# Fitting a nanobody around a target phenylalanine

A phenylalanine on one helix of our target, a helix-turn-helix transcriptional regulator from Gammaproteobacteria, sits among side chains from both CDR1 and CDR2 of a nanobody. Here we mutate that nanobody one position at a time, comparing each variant with the working design, the best so far. All structures and binding outcomes are computed, not measured.

The target sequence is: MQDYIGMRLREERERLGLSQAALGEIGGVKKLTQLNYEKGERSPDSSYLCAISKFGADVQFIVTGIRTSEALNADEQELLTLFRKAPLAVKAAALAALTAGSSSNASISVSGQGNRVAGRDFNENKK

The starting nanobody, numbered sequentially rather than by an antibody scheme, is: QVQLQESGGGLVQAGGSLRLSCAASGRTDSLIWMGWFRQAPGKEREFVTAIFLGDDSTNYADSVKGRFTISRDNAKNTAYLQMNSLKPEDTAVYYCAGLVRDSSGRYPGPIYWGQGTQVTVSS

Predicted structure:
């Protein structure tokens, strides 16, 4: 599987738009060494991988073939972005809304215009 | 997204100095690093230097160490490249570059590039 490391390293370099000379310099190696890494003729060491990861290379993908963030869809990515920027009170409210929605899946109680999140289609499930 | 605008290029004699600026606008809170690359005619674009916005650590290509200094002004979202002891081989188009996080804030997004500024060092 070492041959796939070189291929994924090249794929990441191309995704970042970097030449072999540029990525090599970032990683502390000459262009020829970078070429040999990408052909699978040499393996990059941990120092090289650490350096390129700081510049945006997905080292988990290079080494394992599994990209760091591909499990999240666009809505989930936006949610995390908004949550990370939100004030603490807003974070707490967002978590409370999600918790309330999950725990009240079978029914929703609304007692006027409160702070609670209500579903659009109400069902009286307690018959 | 991030927009990058370089300024400060020009003509200078060997041994002289220039200072480049790169102003970032847009999603600047998502920047991971800012830096410079350069491209001489007929050559590949090569790495010059970068500054990491989390800890202000820096990285320099061997060819510019001791002569070039990168710095930044976080309040202005601007990176600066001080170029001293310039040599004719420093002649190139200098591109500001920046890496941003994607919208999730976790995955490194694409590298964004400025339009480039010409630096010409005459002998």
């Amino acid at each position: 599987m070492q041959d796939y490391i070189g291929m994924r390293l090249r794929e990441e370099r191309e995704r970042l738009g970097l030449s072999q000379a540029a990525l090599g310099e970032i990683g502390g190696v000459k262009k020829l060494t970078q070429l040999n890494y990408e052909k699978g003729e040499r393996s990059p060491d941990s120092s090289y991988l650490c350096a390129i990861s700081k510049f945006g290379a997905d080292v988990q993908f290079i080494v394992t073939g599994i990209r760091t963030s591909e499990a999240l869809n666009a809505d989930e990515q936006e949610l995390l972005t908004l949550f990370r920027k939100a004030p603490l009170a807003v974070k707490a409210a967002a978590l409370a809304a999600l918790t309330a929605g999950s725990s009240s899946n079978a029914s929703i109680s609304v007692s006027g215009q409160g702070n609670r999140v209500a579903g659009r289609d109400f069902n009286e499930n307690k018959k | 997204q991030v927009q990058l605008q370089e300024s400060g290029g020009g003509l200078v004699q060997a041994g002289g100095s220039l200072r480049l600026s790169c102003a970032a606008s847009g999603r600047t809170d998502s920047l991971i690093w800012m830096g410079w690359f350069r491209q001489a005619p007929g050559k590949e674009r090569e790495f010059v230097t970068a500054i990491f916005l989390g800890d202000d650590s820096t990285n320099y290509a061997d060819s510019v160490k001791g002569r070039f200094t990168i710095s930044r002004d976080n309040a202005k979202n601007t990176a600066y490249l001080q170029m001293n002891s310039l040599k004719p081989e420093d002649t190139a188009v200098y591109y500001c570059a920046g890496l941003v996080r994607d919208s999730s804030g976790r995955y490194p997004g694409p590298i964004y590039w400025g339009q480039g500024t010409q630096v010409t060092v005459s002998s």

That phenylalanine is the target's F55, and the binder's W33, F47, A50, F52 and N59 surround it. The binder's framework also meets target residues between L18 and K31, while CDR3 reaches L16, L18 and G56.

## Near F55 and R15

What happens with W to S at position 33, in CDR1? Predicted affinity falls sharply. The tryptophan lies against the target's F55 and hydrogen bonds to its backbone, whereas the serine variant has no reliable binding pose. Serine is probably too small to take over either job.

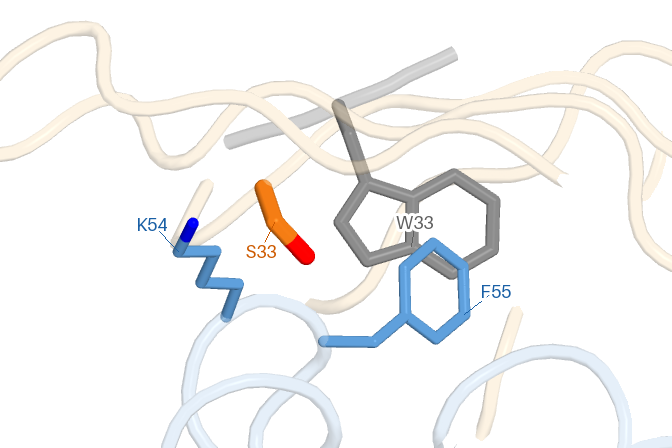
W to S at position 33 beside the target's K54 and F55, with the old side chain gray, the new one orange and target residues blue. Dashes in these pictures mark polar contacts in a single prediction; a bond that most other predictions lack is treated as absent in the text.

How about G to Y at position 109, in CDR3? The predicted effect is neutral. Glycine only grazes the target's R15 and L16, while tyrosine hydrogen bonds to R15 through its backbone. The binder's P108 trades target G56 for R15, and its I111 loses target L18, so gains and losses may cancel.

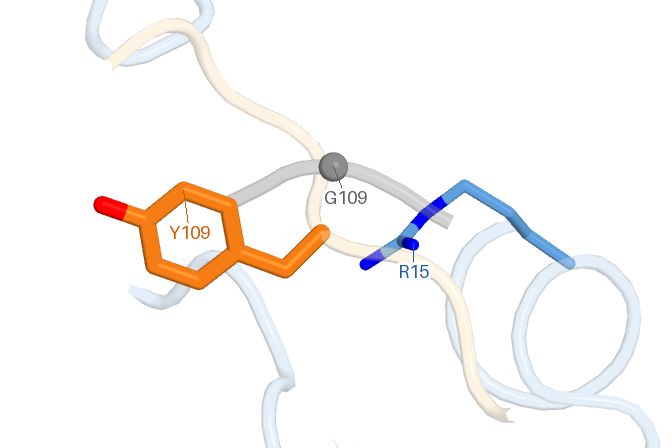
G to Y at position 109, with the target's R15.

What does A to S at position 50, in CDR2, do? The modelled interaction gets much weaker. Alanine's methyl group rests on the target's F55, and with serine no dependable pose emerges. A hydroxyl is a small addition, but burying it against a ring without a hydrogen-bond partner is likely costly.

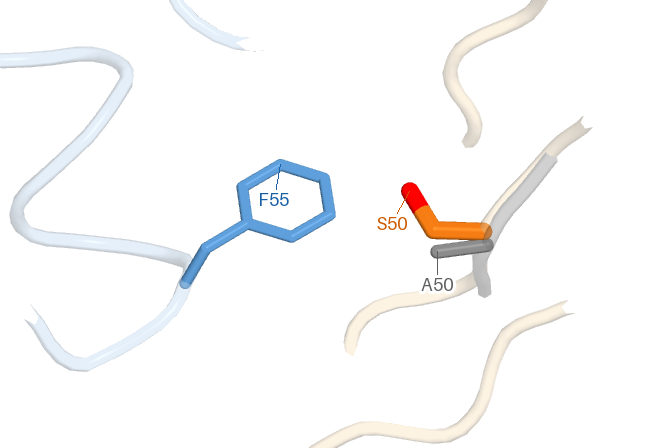
A to S at position 50, overlaid on the earlier pose, with the target's F55.

## The middle of CDR3

What comes of S to R at position 103? Predicted affinity rises, and this variant becomes the working design. Neither serine nor arginine holds a steady contact with the target, so the contacts do not explain the gain.

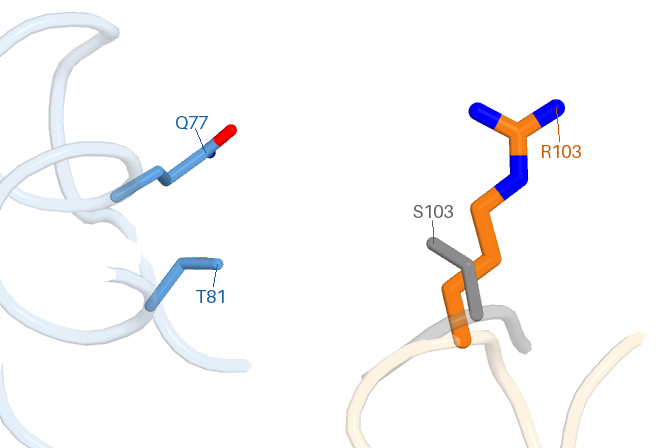
S to R at position 103, with the target's Q77 and T81.

And G to Q at position 105? The predicted effect is negative, so glycine stays. Neither residue consistently touches the target, but other contacts shift. The binder's Y107, P108 and I111 gain interactions with target R67, R15 and L16 respectively, while its L99 leaves target G56 and its W113 leaves target L18. Glycine may allow a loop shape that glutamine disfavors.

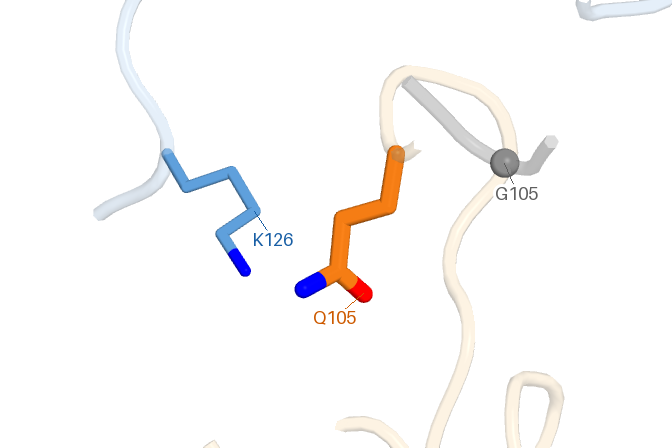
G to Q at position 105, with the old binder overlaid on the new pose and the target's K126 shown.

## CDR1 and CDR2

How does W to F at position 33 fare? Predicted affinity drops steeply, and the variant finds no convincing pose. Phenylalanine is aromatic, but it is smaller than tryptophan and lacks the ring NH that can donate a hydrogen bond to the backbone of the target's F55. An aromatic ring alone seems insufficient.

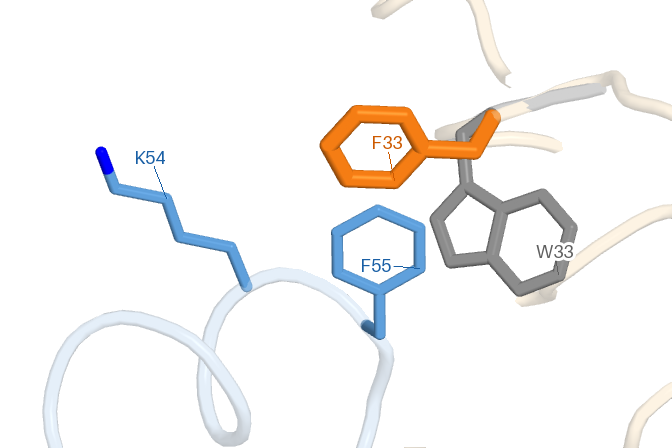
W to F at position 33, overlaid on the earlier pose, with the target's K54 and F55.

What about G to D at position 54, in CDR2? The modelled interaction gets stronger, and D54 joins R103 in the working design. Neither glycine nor aspartate has a lasting target contact here. An effect on loop shape or overall charge is possible, but the contacts offer no explanation.

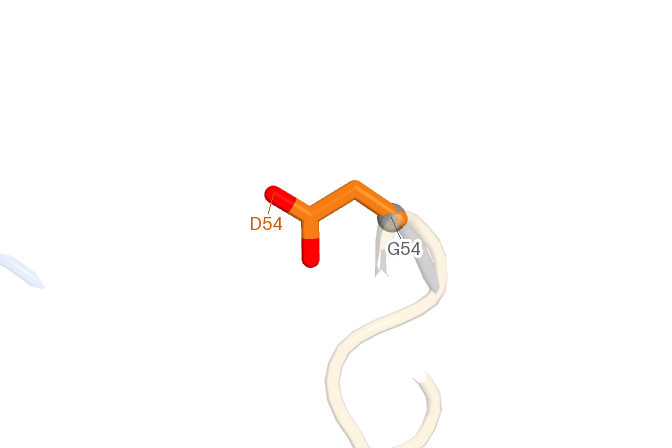
G to D at position 54, with the old binder overlaid on the new pose and no target residue near enough to draw.

Where does W to Y at position 33 lead? The predicted effect is strongly negative. Tyrosine still lies against the target's F55, but the hydrogen bond to that backbone disappears. The binder's E44, G109 and I111 also lose contacts with target A21, R15 and L18 respectively. Together with serine and phenylalanine, this suggests that the site needs tryptophan's combination of a broad ring and a precisely placed donor.

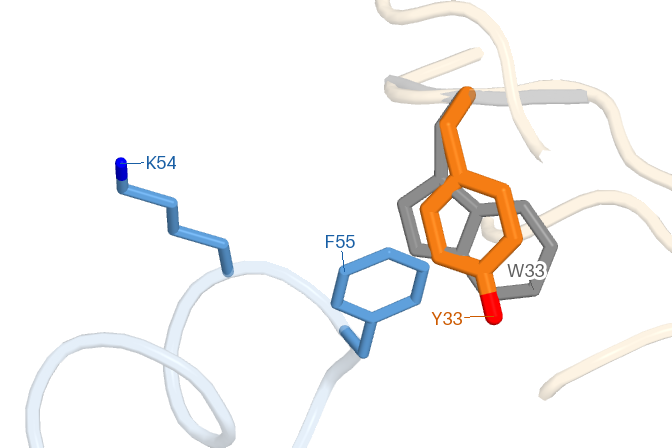
W to Y at position 33, with the old binder overlaid on the new pose, beside the target's K54 and F55.

## The hydrophobic patch and its rim

What follows from I to F at position 111, in CDR3? Predicted affinity falls a long way. Both side chains touch the target's L16 and L18, but with phenylalanine the binder's E44, L99 and G109 lose their contacts with target A21, G56 and R15 respectively. The larger, flat ring may reach the leucines only by nudging the rest of the binder out of place.

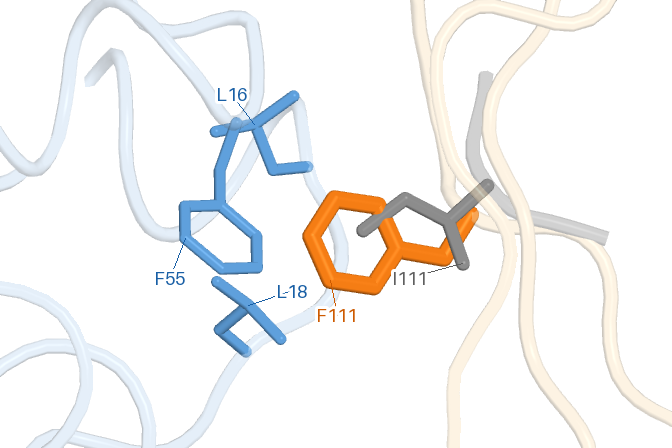
I to F at position 111, with the old binder overlaid on the new pose, beside the target's L16, L18 and F55.

Does N to F at position 59, in CDR2, change anything? Predicted affinity holds about level, and asparagine is kept. Both residues sit against the target's F55, and the ring adds no new partner. This side of the pocket appears to accept either polar or aromatic character.

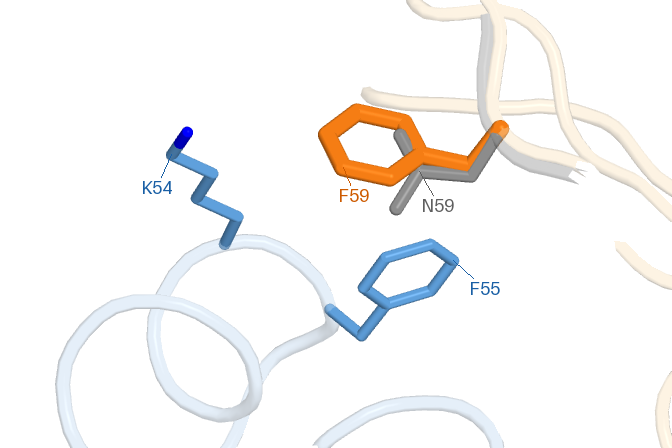
N to F at position 59, with the old binder overlaid on the new pose, beside the target's K54 and F55.

How does Y to N at position 107, in CDR3, turn out? The modelled interaction is essentially unchanged, so tyrosine remains. In the working design it touches the target's T68 and S69, while the shorter asparagine reaches only T68. The contact with S69 seems to contribute little.

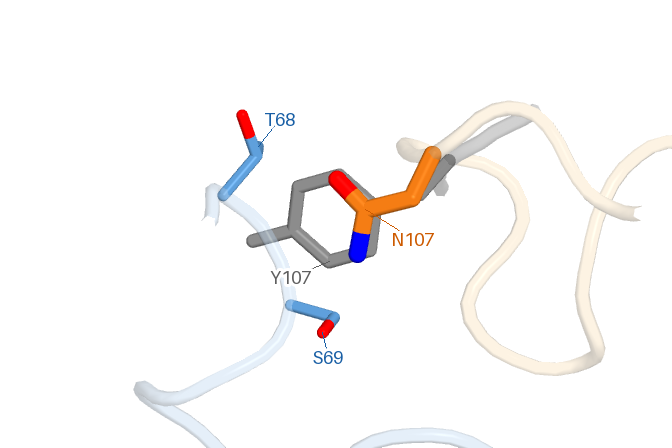
Y to N at position 107, with the old binder overlaid on the new pose, beside the target's T68 and S69.

What is the result of F to D at position 52, in CDR2? The modelled interaction weakens greatly. Phenylalanine covers the target's K54 and F55, whereas the aspartate variant settles into no trustworthy pose. Although a carboxylate could in principle pair with lysine, it removes a nonpolar surface and puts a charge beside the target's ring, which probably costs far more.

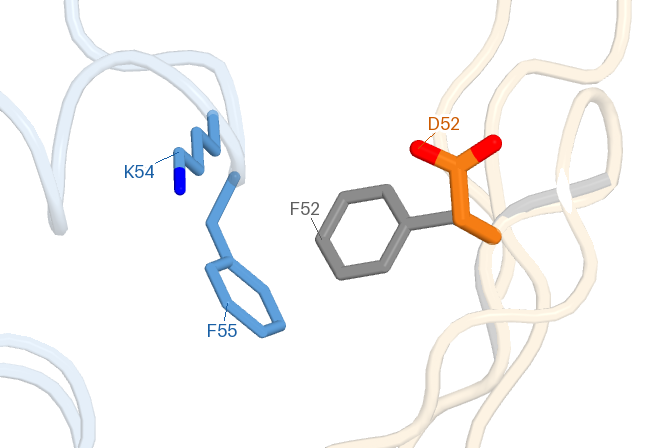
F to D at position 52, overlaid on the earlier pose, with the target's K54 and F55.

## Along CDR3

What happens with G to W at position 109? Predicted affinity barely moves, and glycine is retained. In the current working design, glycine already makes the backbone hydrogen bond to the target's R15, and tryptophan keeps it. As with tyrosine, the binder's P108 swaps target G56 for R15. Since the bond uses the main chain, the side chain may matter little.

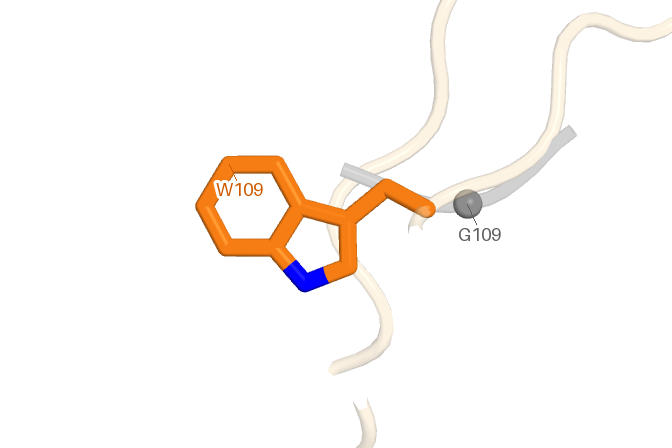
G to W at position 109, with no target residue near enough to draw.

And R to K at position 106? The predicted effect is negative, and large. Arginine rests against the target's Q77, while lysine keeps no steady contact. Both are positively charged, so arginine's longer reach or flat guanidinium group may be what counts, though this lost contact hardly explains so big a drop.

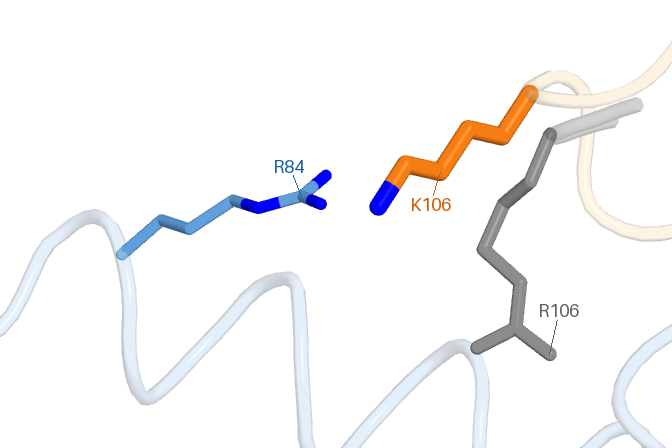
R to K at position 106, with the old binder overlaid on the new pose and the target's R84 shown.

What does L to Q at position 99 bring? Predicted affinity is much lower. Leucine sits against the target's G56, but glutamine only brushes L16, F55 and G56. The binder also loses the hydrogen bonds from W33 to the backbone of target F55 and from G109 to target R15. A polar amide probably fits this nonpolar spot poorly and unsettles its neighbors.

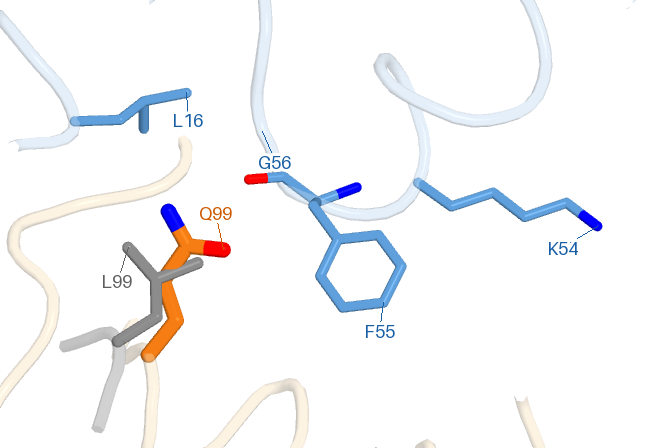
L to Q at position 99, with the target's L16, K54, F55 and G56.

How about P to Y at position 110? The predicted effect is positive, and the mutation is carried forward. Proline and tyrosine both merely skim the target's R15. However, the binder's Y107 moves from target T68 to R15 and R67, and its P108 gains target D58. Replacing a rigid proline may let the loop settle more closely against the target.

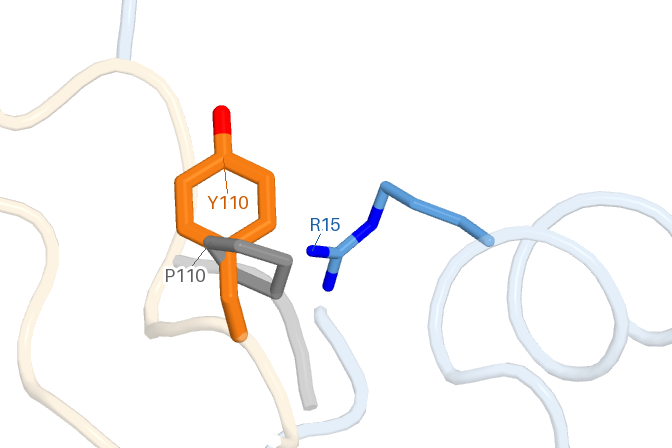
P to Y at position 110, with the target's R15.

## What this target wants

The best design overall combines S to R at position 103, G to D at position 54 and P to Y at position 110. Its predicted binding is far stronger than the starting nanobody's, and its interface is modelled with confidence.

The final sequence is: QVQLQESGGGLVQAGGSLRLSCAASGRTDSLIWMGWFRQAPGKEREFVTAIFLDDDSTNYADSVKGRFTISRDNAKNTAYLQMNSLKPEDTAVYYCAGLVRDRSGRYPGYIYWGQGTQVTVSS

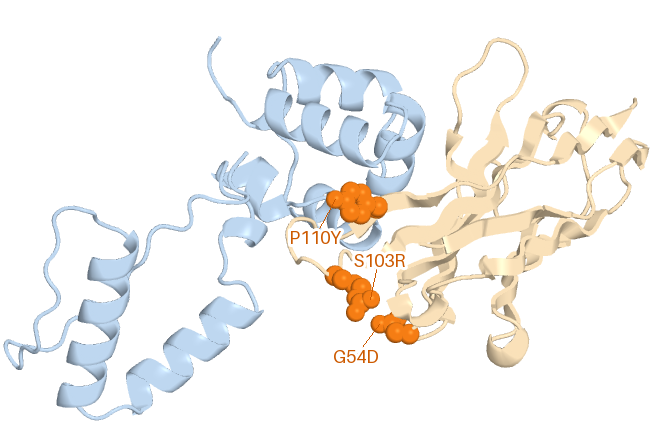
The whole final complex, with the target pale blue, the binder pale orange and side chains that differ from the start as orange spheres.

Above all, the predictions favor a snug, largely nonpolar pocket around the target's F55. On the binder, that means tryptophan at 33 for packing and a hydrogen bond, a small nonpolar residue at 50 and a hydrophobic ring at 52. In CDR3, they favor leucine at 99 against target G56, isoleucine at 111 against target L16 and L18, glycine at 105 and arginine at 106. Binder positions 59, 107 and 109 tolerate the alternatives tried.

The framework supplies further contacts, though no mutation tests them. The binder's F37, F47 and W113 cover nonpolar target surface, and its E44 forms a salt bridge with target K31.

The predictions argue against polar replacements at binder positions 50, 52 and 99, a bulky ring at 111, and even conservative swaps at 33 or 106. They favor keeping that core and varying nearby loop positions, where R103, D54 and Y110 each raise predicted affinity with little or no direct contact.